# Side-chain changes in a minibinder designed against MraZ

Target, the transcriptional regulator MraZ from unclassified Acidobacteriota (possibly a single domain): MLRGNHPARIDDKGRLKVPNGFRTVVESQWGAELFITSVTGEYVRLYPMAVWLEIERRLAAVPSAHPSKQRFLDRVSFFGQTAAMDRQGRLLIPQTLRETAGMVGDVSVLGLQNHLAVWNLRRLQERLFKKEPFTDEDGRLLAEYGI

Starting minibinder, 94 residues: GLAELVRRFMRYLRRYIRIAREPNPNQNRLYRNLGRMSSIVNIMLQLFPLSEATAALLERILPILKVLMQQVAAADNDDDDDAADDAADDADDQ

A model of the two together, with the target as the first chain:
Amino acid sequence: MLRGNHPARIDDKGRLKVPNGFRTVVESQWGAELFITSVTGEYVRLYPMAVWLEIERRLAAVPSAHPSKQRFLDRVSFFGQTAAMDRQGRLLIPQTLRETAGMVGDVSVLGLQNHLAVWNLRRLQERLFKKEPFTDEDGRLLAEYGI
Amino acid sequence: GLAELVRRFMRYLRRYIRIAREPNPNQNRLYRNLGRMSSIVNIMLQLFPLSEATAALLERILPILKVLMQQVAAADNDDDDDAADDAADDADDQ
Repeated sequence: MLRGNHPARIDDKGRLKVPNGFRTVVESQWGAELFITSVTGEYVRLYPMAVWLEIERRLAAVPSAHPSKQRFLDRVSFFGQTAAMDRQGRLLIPQTLRETAGMVGDVSVLGLQNHLAVWNLRRLQERLFKKEPFTDEDGRLLAEYGI
Repeated sequence: GLAELVRRFMRYLRRYIRIAREPNPNQNRLYRNLGRMSSIVNIMLQLFPLSEATAALLERILPILKVLMQQVAAADNDDDDDAADDAADDADDQ
């Protein structure tokens, strides 16, 4: 499973160097191919391709006319591109997604069990500590699962 | 499904061969195409019910792909390619 926060950088060509610890787990467990996408454009999601294919399988069970399915597919397709890591473990983040998600300079890569999230560092800090803080209610709900 | 994965595998194989035949092959493009093929083989082995013969074949192909990736990764040619070439190659194959 992917876990933790690792600093990384976006180079002047728009490439992300995937942290070596994450690269090793992704390649050994799922392979070197990833789906690079976003839903909100606020940050980048990197899904191992096998993980993304399972999401697509589950989406197929949602009725085609469902507005949330339509909004989700529009966005993940607009931002989405398959890619494979190069010899140095780098991925080119598509220009539209780079611009929208602020993929320049210093970024944080988060391991989220079966995928990675890539955040502009300042945006991540604002999200976690200002816009969407962890609440006492969150803790009480998760305690029902032994967490 | 499975037929689509086979089509994608063959697309990347053809691209790998095309690049490998160039006078000075870009090593990062070789590496990425091998990586895509390796991922497809892993997906087939992990997510699909396969005959014993098919699974055995894929299990023999996978280490060959990994050895080729190691050899390409070790090459002294320091190519700094544009990964946008992968998108252009995909459009050409359609």

The site centered on the target strand and loop running from Thr82 to Arg87, together with Arg23, the Gln29–Glu33 stretch and a helical patch at Met49, Ala50 and Leu53. Binder helix 2 supplied most of the contacts, and helix 4, in an acidic tail, reached target Leu92. All structures and changes in binding described here were computed, and none was measured. Each variant was made from, and compared with, the incumbent, the leading design at that point.

## Y12K + R36M + I43W + L47E

This variant was predicted to bind far worse. Binder Arg36 had formed a salt bridge with target Glu33 and hydrogen-bonded to Thr82, which methionine cannot reproduce. Tryptophan added bulk where binder Ile43 had rested on target Met49, Ala50 and Leu53, while binder Tyr12 and Leu47 had been marginal. No reliable complex emerged, and no single mutation could be blamed.

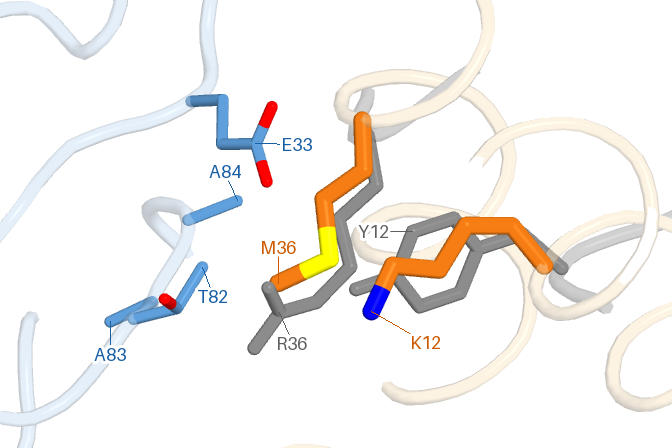
R36M and Y12K near target Glu33, Thr82, Ala83 and Ala84, with old side chains in gray, new ones in orange and target residues in blue. Only one of the repeated predictions is pictured each time, with dashes for its possible hydrogen bonds; the text follows the consensus of the predictions, so the two can differ.

## Y31E

Y31E alone was expected to reduce affinity sharply. Binder Tyr31 had hydrogen-bonded to target Arg23 and lain against Met85, Asp86 and Arg87. With glutamate, the binding mode became uncertain. A carboxylate might pair with Arg23, but probably could not replace the ring's broad surface.

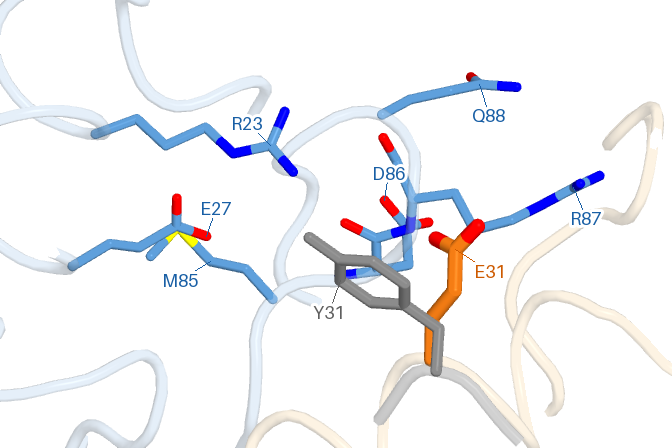
Y31E laid onto the earlier pose, with target Arg23, Glu27 and Met85–Gln88.

## S39T + L47F + D79S

Predicted binding was much worse for this combination, which could not be placed reliably. Binder Ser39 had hydrogen-bonded to the backbone of target Ala32 and Glu33. Threonine keeps the hydroxyl, but its methyl group may have crowded that close approach. Binder Leu47 and Asp79 had only grazed target Ala50 and Arg87, respectively, though their replacements may also have contributed.

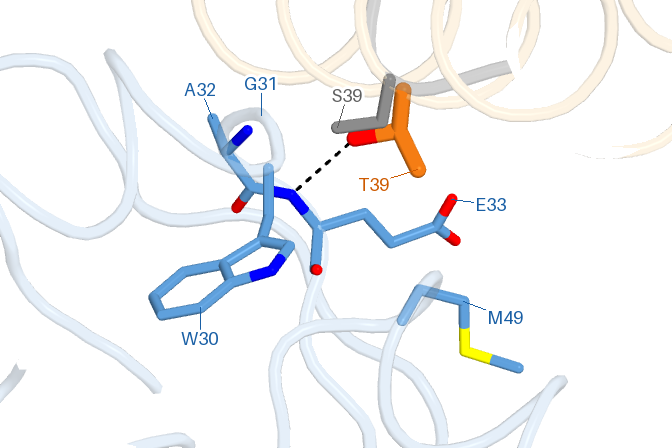
S39T beside target Trp30–Glu33 and Met49.

## Y12K + N28W + Y31E + R32Y

Together, these mutations were expected to reduce affinity greatly. Binder Asn28, Tyr31 and Arg32 had jointly held the target's Ala84–Arg87 segment, with Asn28 hydrogen-bonding to the Arg87 backbone. No dependable pose remained. Y31E had done as much alone, so little could be inferred about the other mutations.

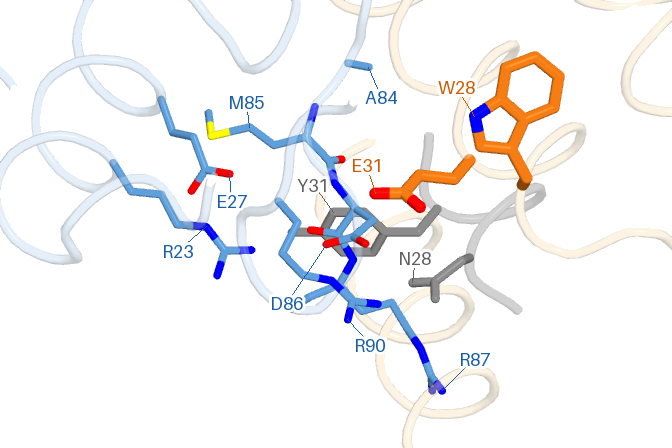
N28W and Y31E laid onto the earlier pose, with target Arg23, Glu27, Ala84–Arg87 and Arg90.

## Y31K

The lysine variant was predicted to bind far worse. The binder tyrosine's contacts with target Arg23 and Met85–Arg87 again gave way to an uncertain pose. Since both charges fared badly, the likelier cause was loss of the aromatic ring and its hydroxyl.

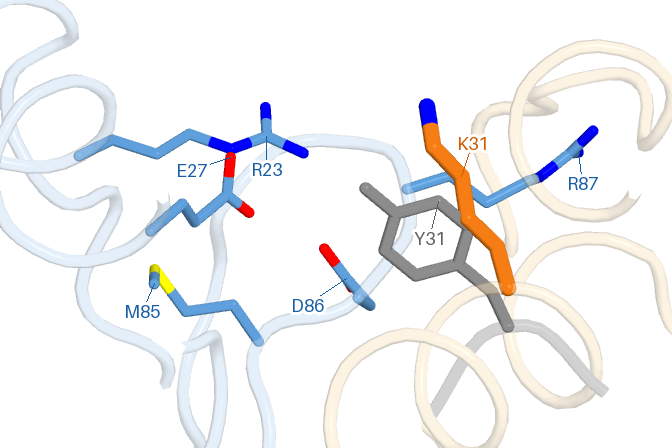
Y31K laid onto the earlier pose, with target Arg23, Glu27 and Met85–Arg87.

## S39I + A73E + D80E

A large reduction in affinity was expected here, and the complex was poorly defined. Isoleucine removed the hydroxyl through which binder Ser39 had engaged the target's Ala32–Glu33 backbone. Binder Ala73 had only brushed target Arg87, and binder Asp80 had no persistent partner. As with threonine, a branched side chain at 39 may have been too large, although neither was tested alone.

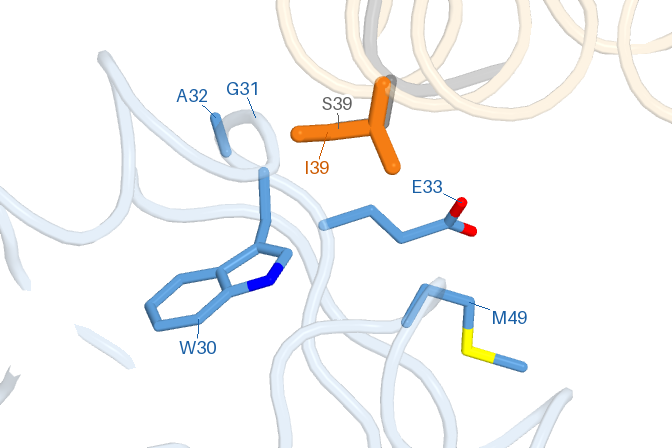
S39I laid onto the earlier pose, with target Trp30–Glu33 and Met49.

## N28D

N28D was predicted to bind much worse. Binder Asn28 had touched target Asp86 and hydrogen-bonded to the Arg87 backbone. Aspartate has nearly the same shape, but lacks the amide donor and would bring a negative charge beside target Asp86. Either difference could explain why no convincing complex formed.

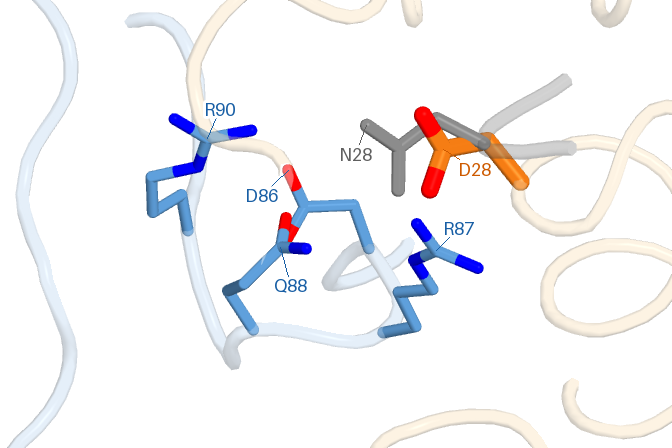
N28D beside target Asp86, Arg87, Gln88 and Arg90.

## D86Q

D86Q was expected to enhance affinity, and this variant became the incumbent. Binder Asp86, in helix 4, had made no lasting contact, whereas glutamine lay against target Leu92. Binder Asp81 lost an unfavorable approach to the target's own Asp86 and gained a salt bridge with Lys13, and binder Asp90 met target Ala83. A longer, neutral side chain plausibly suited the leucine surface and helped the acidic tail settle.

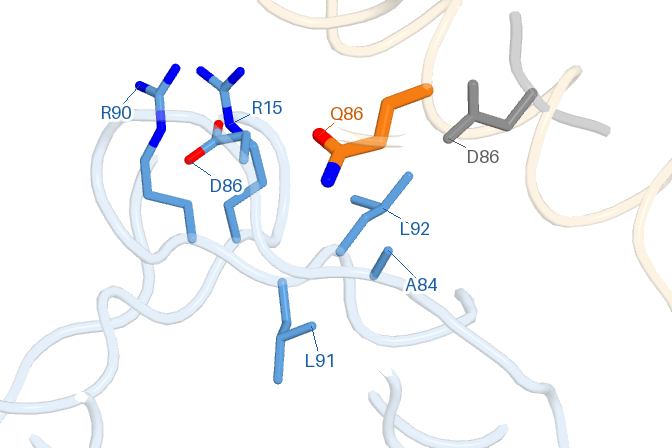
D86Q, with the old binder laid onto the new pose, near target Arg15, Ala84, Asp86 and Arg90–Leu92.

## R32H + D80Q + A91N

This variant was predicted to bind far worse than the new incumbent. Binder Arg32 had extended across target Ala84 and Asp86, but the shorter, mostly neutral histidine held neither. The new binder residues Gln80 and Asn91 found no stable partners. Binder Asn28, although unchanged, lost its hold on target Asp86 and Arg87, suggesting that this end of helix 2 had loosened.

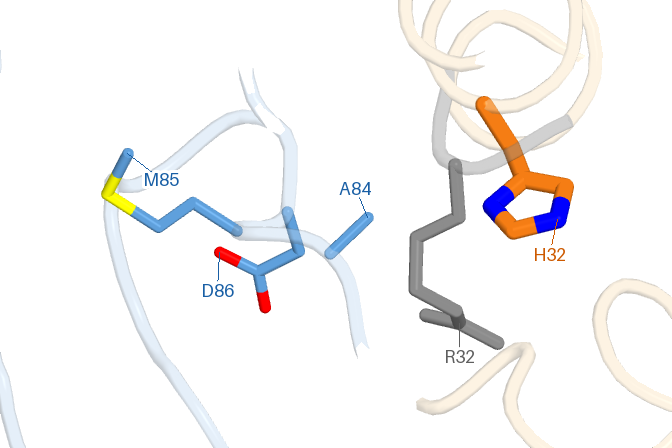
R32H near target Ala84, Met85 and Asp86.

## N42H + A55K + D92E

Better binding was predicted for this set, which was carried forward. Binder Asn42 had only skimmed target Trp30 and Gly31. Histidine hydrogen-bonded to the target's Gln29 backbone and rested against Gln29 and Trp30, as suits a ring that is both flat and polar. Binder Lys55 and Glu92 made no persistent contact, so His42 was the likeliest contributor. The gain came despite lost contacts, including those of binder Arg36 with target Thr82 and binder Asp81 with target Lys13.

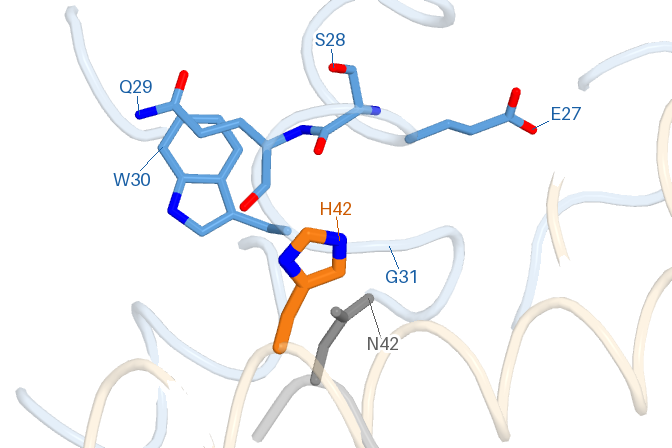
N42H beside target Glu27–Gly31.

## G35W + Q46L + D80K

These mutations were expected to reduce affinity severely, and left no credible pose. Binder Gly35 had sat just off target Ala32 and Glu33, probably with too little room for tryptophan. Leucine could not retain the hydrogen bond from binder Gln46 to the target's Gln29 backbone. D80K also put a positive charge near target Lys13 and Arg15.

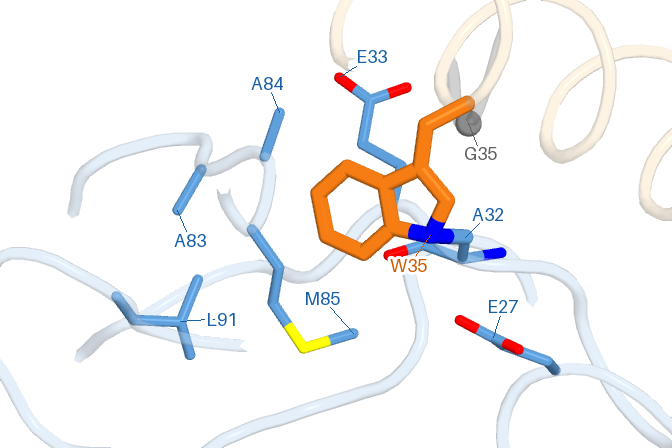
G35W with target Glu27, Ala32, Glu33, Ala83–Met85 and Leu91.

## R36E + A74F + Q86R

The resulting variant was predicted to bind much worse. Binder Glu36 faced target Glu33 with a like charge where arginine had made a salt bridge, a probable source of the decline. Binder Asn28 also lost its contacts with the target loop. Binder Arg86 gained a hydrogen bond to the target's Thr82 backbone, which did not compensate, and binder Phe74 stayed off the interface.

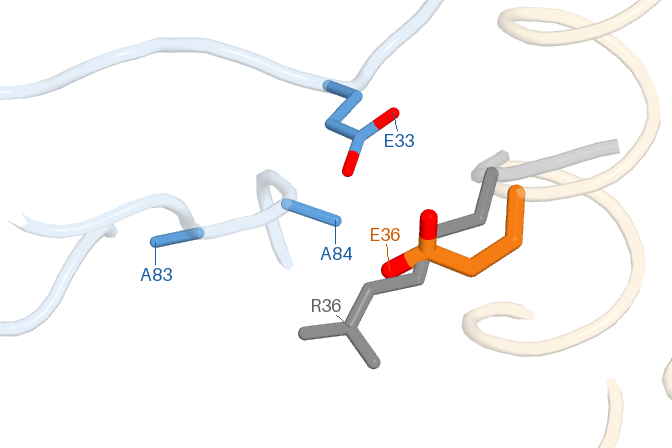
R36E near target Glu33, Ala83 and Ala84.

## I19L + L47H + P63E + A83V

Affinity was expected to rise with these mutations, and the variant replaced the incumbent. Binder Leu47 had by then rested on target Leu53. Histidine kept that contact, reached Glu54 and Arg57, and hydrogen-bonded to Arg57 and the Ala50 backbone, suiting a partly polar patch. In helix 4, binder Ala83 had been only lightly touching target Leu92, whereas the larger valine met Lys13, Arg15 and Leu92. Binder Arg36 regained its bond to target Thr82. Binder Leu19 and Glu63 had no steady partners, so His47 and Val83 were the probable contributors, in unknown proportions.

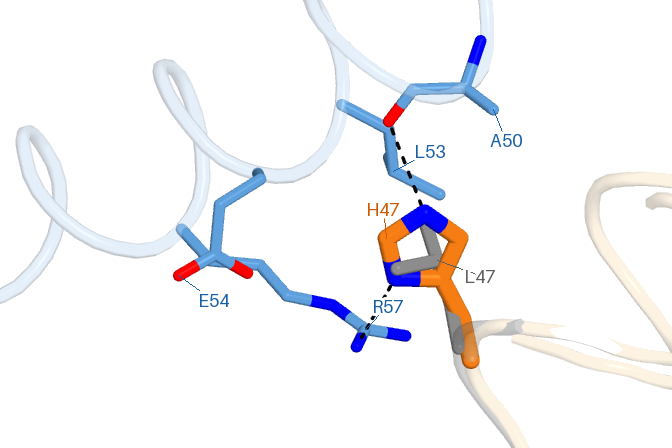
L47H against target Ala50, Leu53, Glu54 and Arg57.

## R32K + I43Y + V83T + Q86M

This variant was predicted to bind worse. Binder Lys32 preserved arginine's contacts with target Ala84 and Asp86. Binder Tyr43, however, gave up isoleucine's contact with target Met49 and extended toward Leu53 and Glu54, perhaps disturbing binder His47, which lost its bond to Ala50. Binder Thr83 no longer reached target Arg15, and binder Met86 lost glutamine's contact with Leu92. The salt bridge between binder Asp79 and target Arg87 also disappeared, so several small losses may have added up.

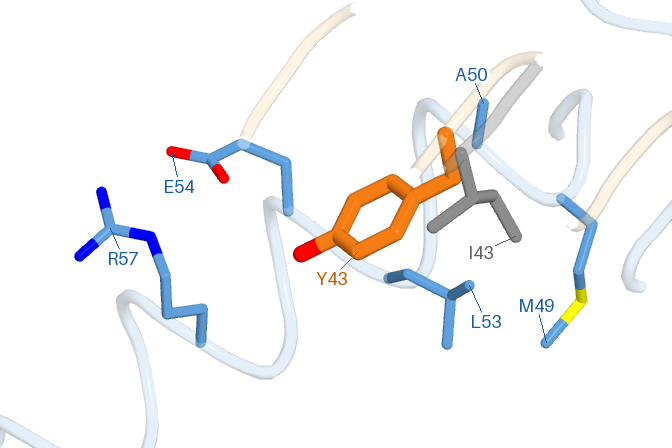
I43Y against target Met49, Ala50, Leu53, Glu54 and Arg57.

## H42N + F48Y + D90Q

Reduced affinity was expected for this combination. Restoring binder Asn42 removed the hydrogen bond to target Gln29 and weakened contact with Trp30, consistent with histidine's proposed benefit. Binder Tyr48 lost phenylalanine's faint contact with target Arg57, and binder His47 lost its bond to Ala50. Binder Gln90 added hydrogen bonds to target Gln81 and the Leu92 backbone, but these did not offset the losses.

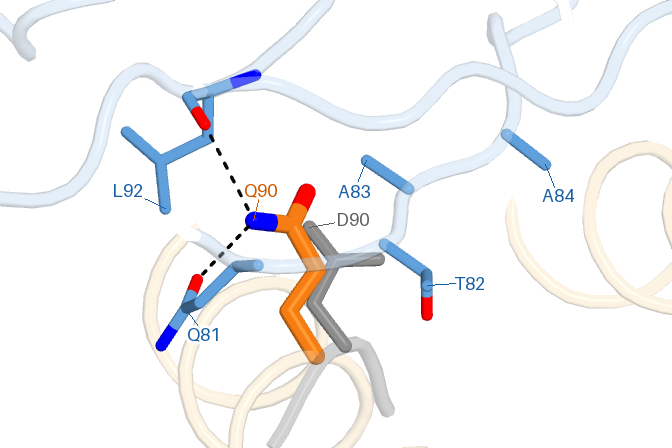
D90Q near target Gln81–Ala84 and Leu92.

## G35A + F48W + D90L

Much worse binding was predicted for this variant. Binder Asp90 had lain against target Gln81 and Ala83, whereas neither Leu90 nor Trp48 held any target residue. Binder Ala35 made only glancing contact with target Ala32 and Ala84, yet binder Asn28 detached from Asp86 and Arg87. Even a methyl group at 35 may have shifted helix 2, although the contacts did not establish the cause.

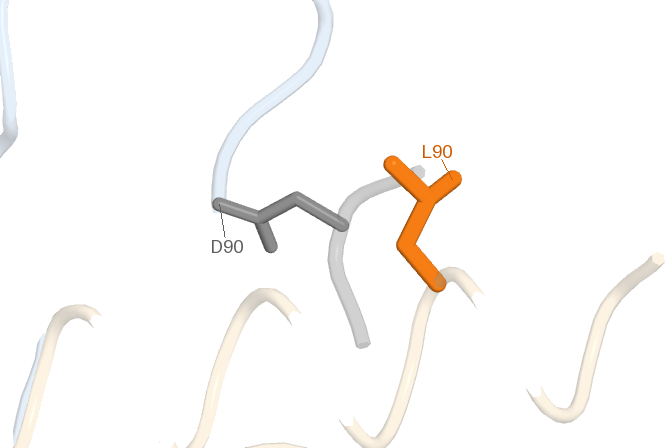
D90L, with the old binder laid onto the new pose and no target residue close enough to be drawn.

## Y31A + R36E + Q86M + D93E

This set was expected to reduce affinity drastically, and gave no trustworthy pose. Alanine removed the ring and hydroxyl of binder Tyr31, which by then bonded to both target Arg23 and Glu27. R36E again reversed the charge facing target Glu33. Both fitted earlier results, and obscured any effect of replacing binder Gln86 and Asp93, which had contacted target Leu92 and Thr82, respectively.

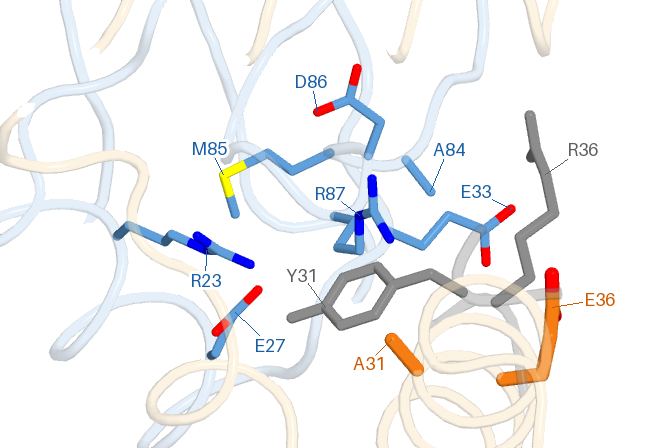
R36E and Y31A with target Arg23, Glu27, Glu33 and Ala84–Arg87.

## The final design and what MraZ asks of a binder

The best design carried I19L + N42H + L47H + A55K + P63E + A83V + D86Q + D92E. It was predicted to bind far better than the starting design, with a confidently modelled interface.

Final sequence: GLAELVRRFMRYLRRYIRLAREPNPNQNRLYRNLGRMSSIVHIMLQHFPLSEATKALLERILEILKVLMQQVAAADNDDDDDVADQAADDAEDQ

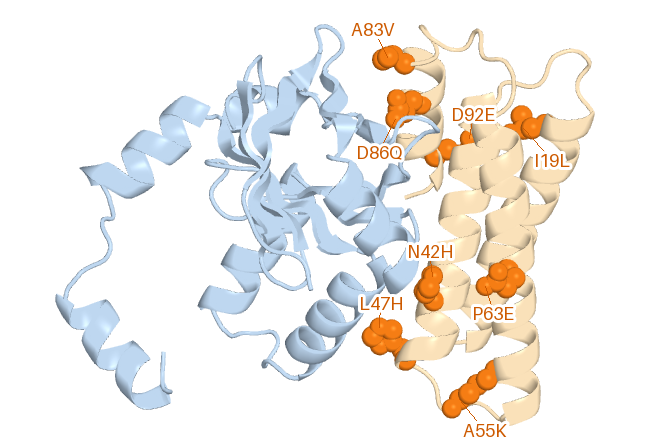
The final complex, with the target in pale blue, the binder in pale orange and side chains that differ from the start as orange spheres.

The predictions favored a binder anchored by helix 2. The clearest preferences, from single mutations, were for tyrosine at 31, lying on the target's Met85–Arg87 loop and bonding to Arg23, and a neutral amide at 28, bonding to the Arg87 backbone. Combined mutations suggested a long basic side chain at 32 near target Asp86, arginine at 36 opposite Glu33, glycine at 35, serine at 39, isoleucine at 43 and glutamine at 46.

Predicted gains arose at the edges of this core. Histidines at binder positions 42 and 47 combined surface contact with hydrogen bonding, to target Gln29 and to Ala50 and Arg57, respectively. Valine at 83 and glutamine at 86 seated helix 4 on target Leu92, though only the glutamine was tested alone. The predictions disfavored acidic residues at 28 and 36, either charge at 31, and added bulk at 35, 39 and 43, with the last three and position 36 judged only in combinations.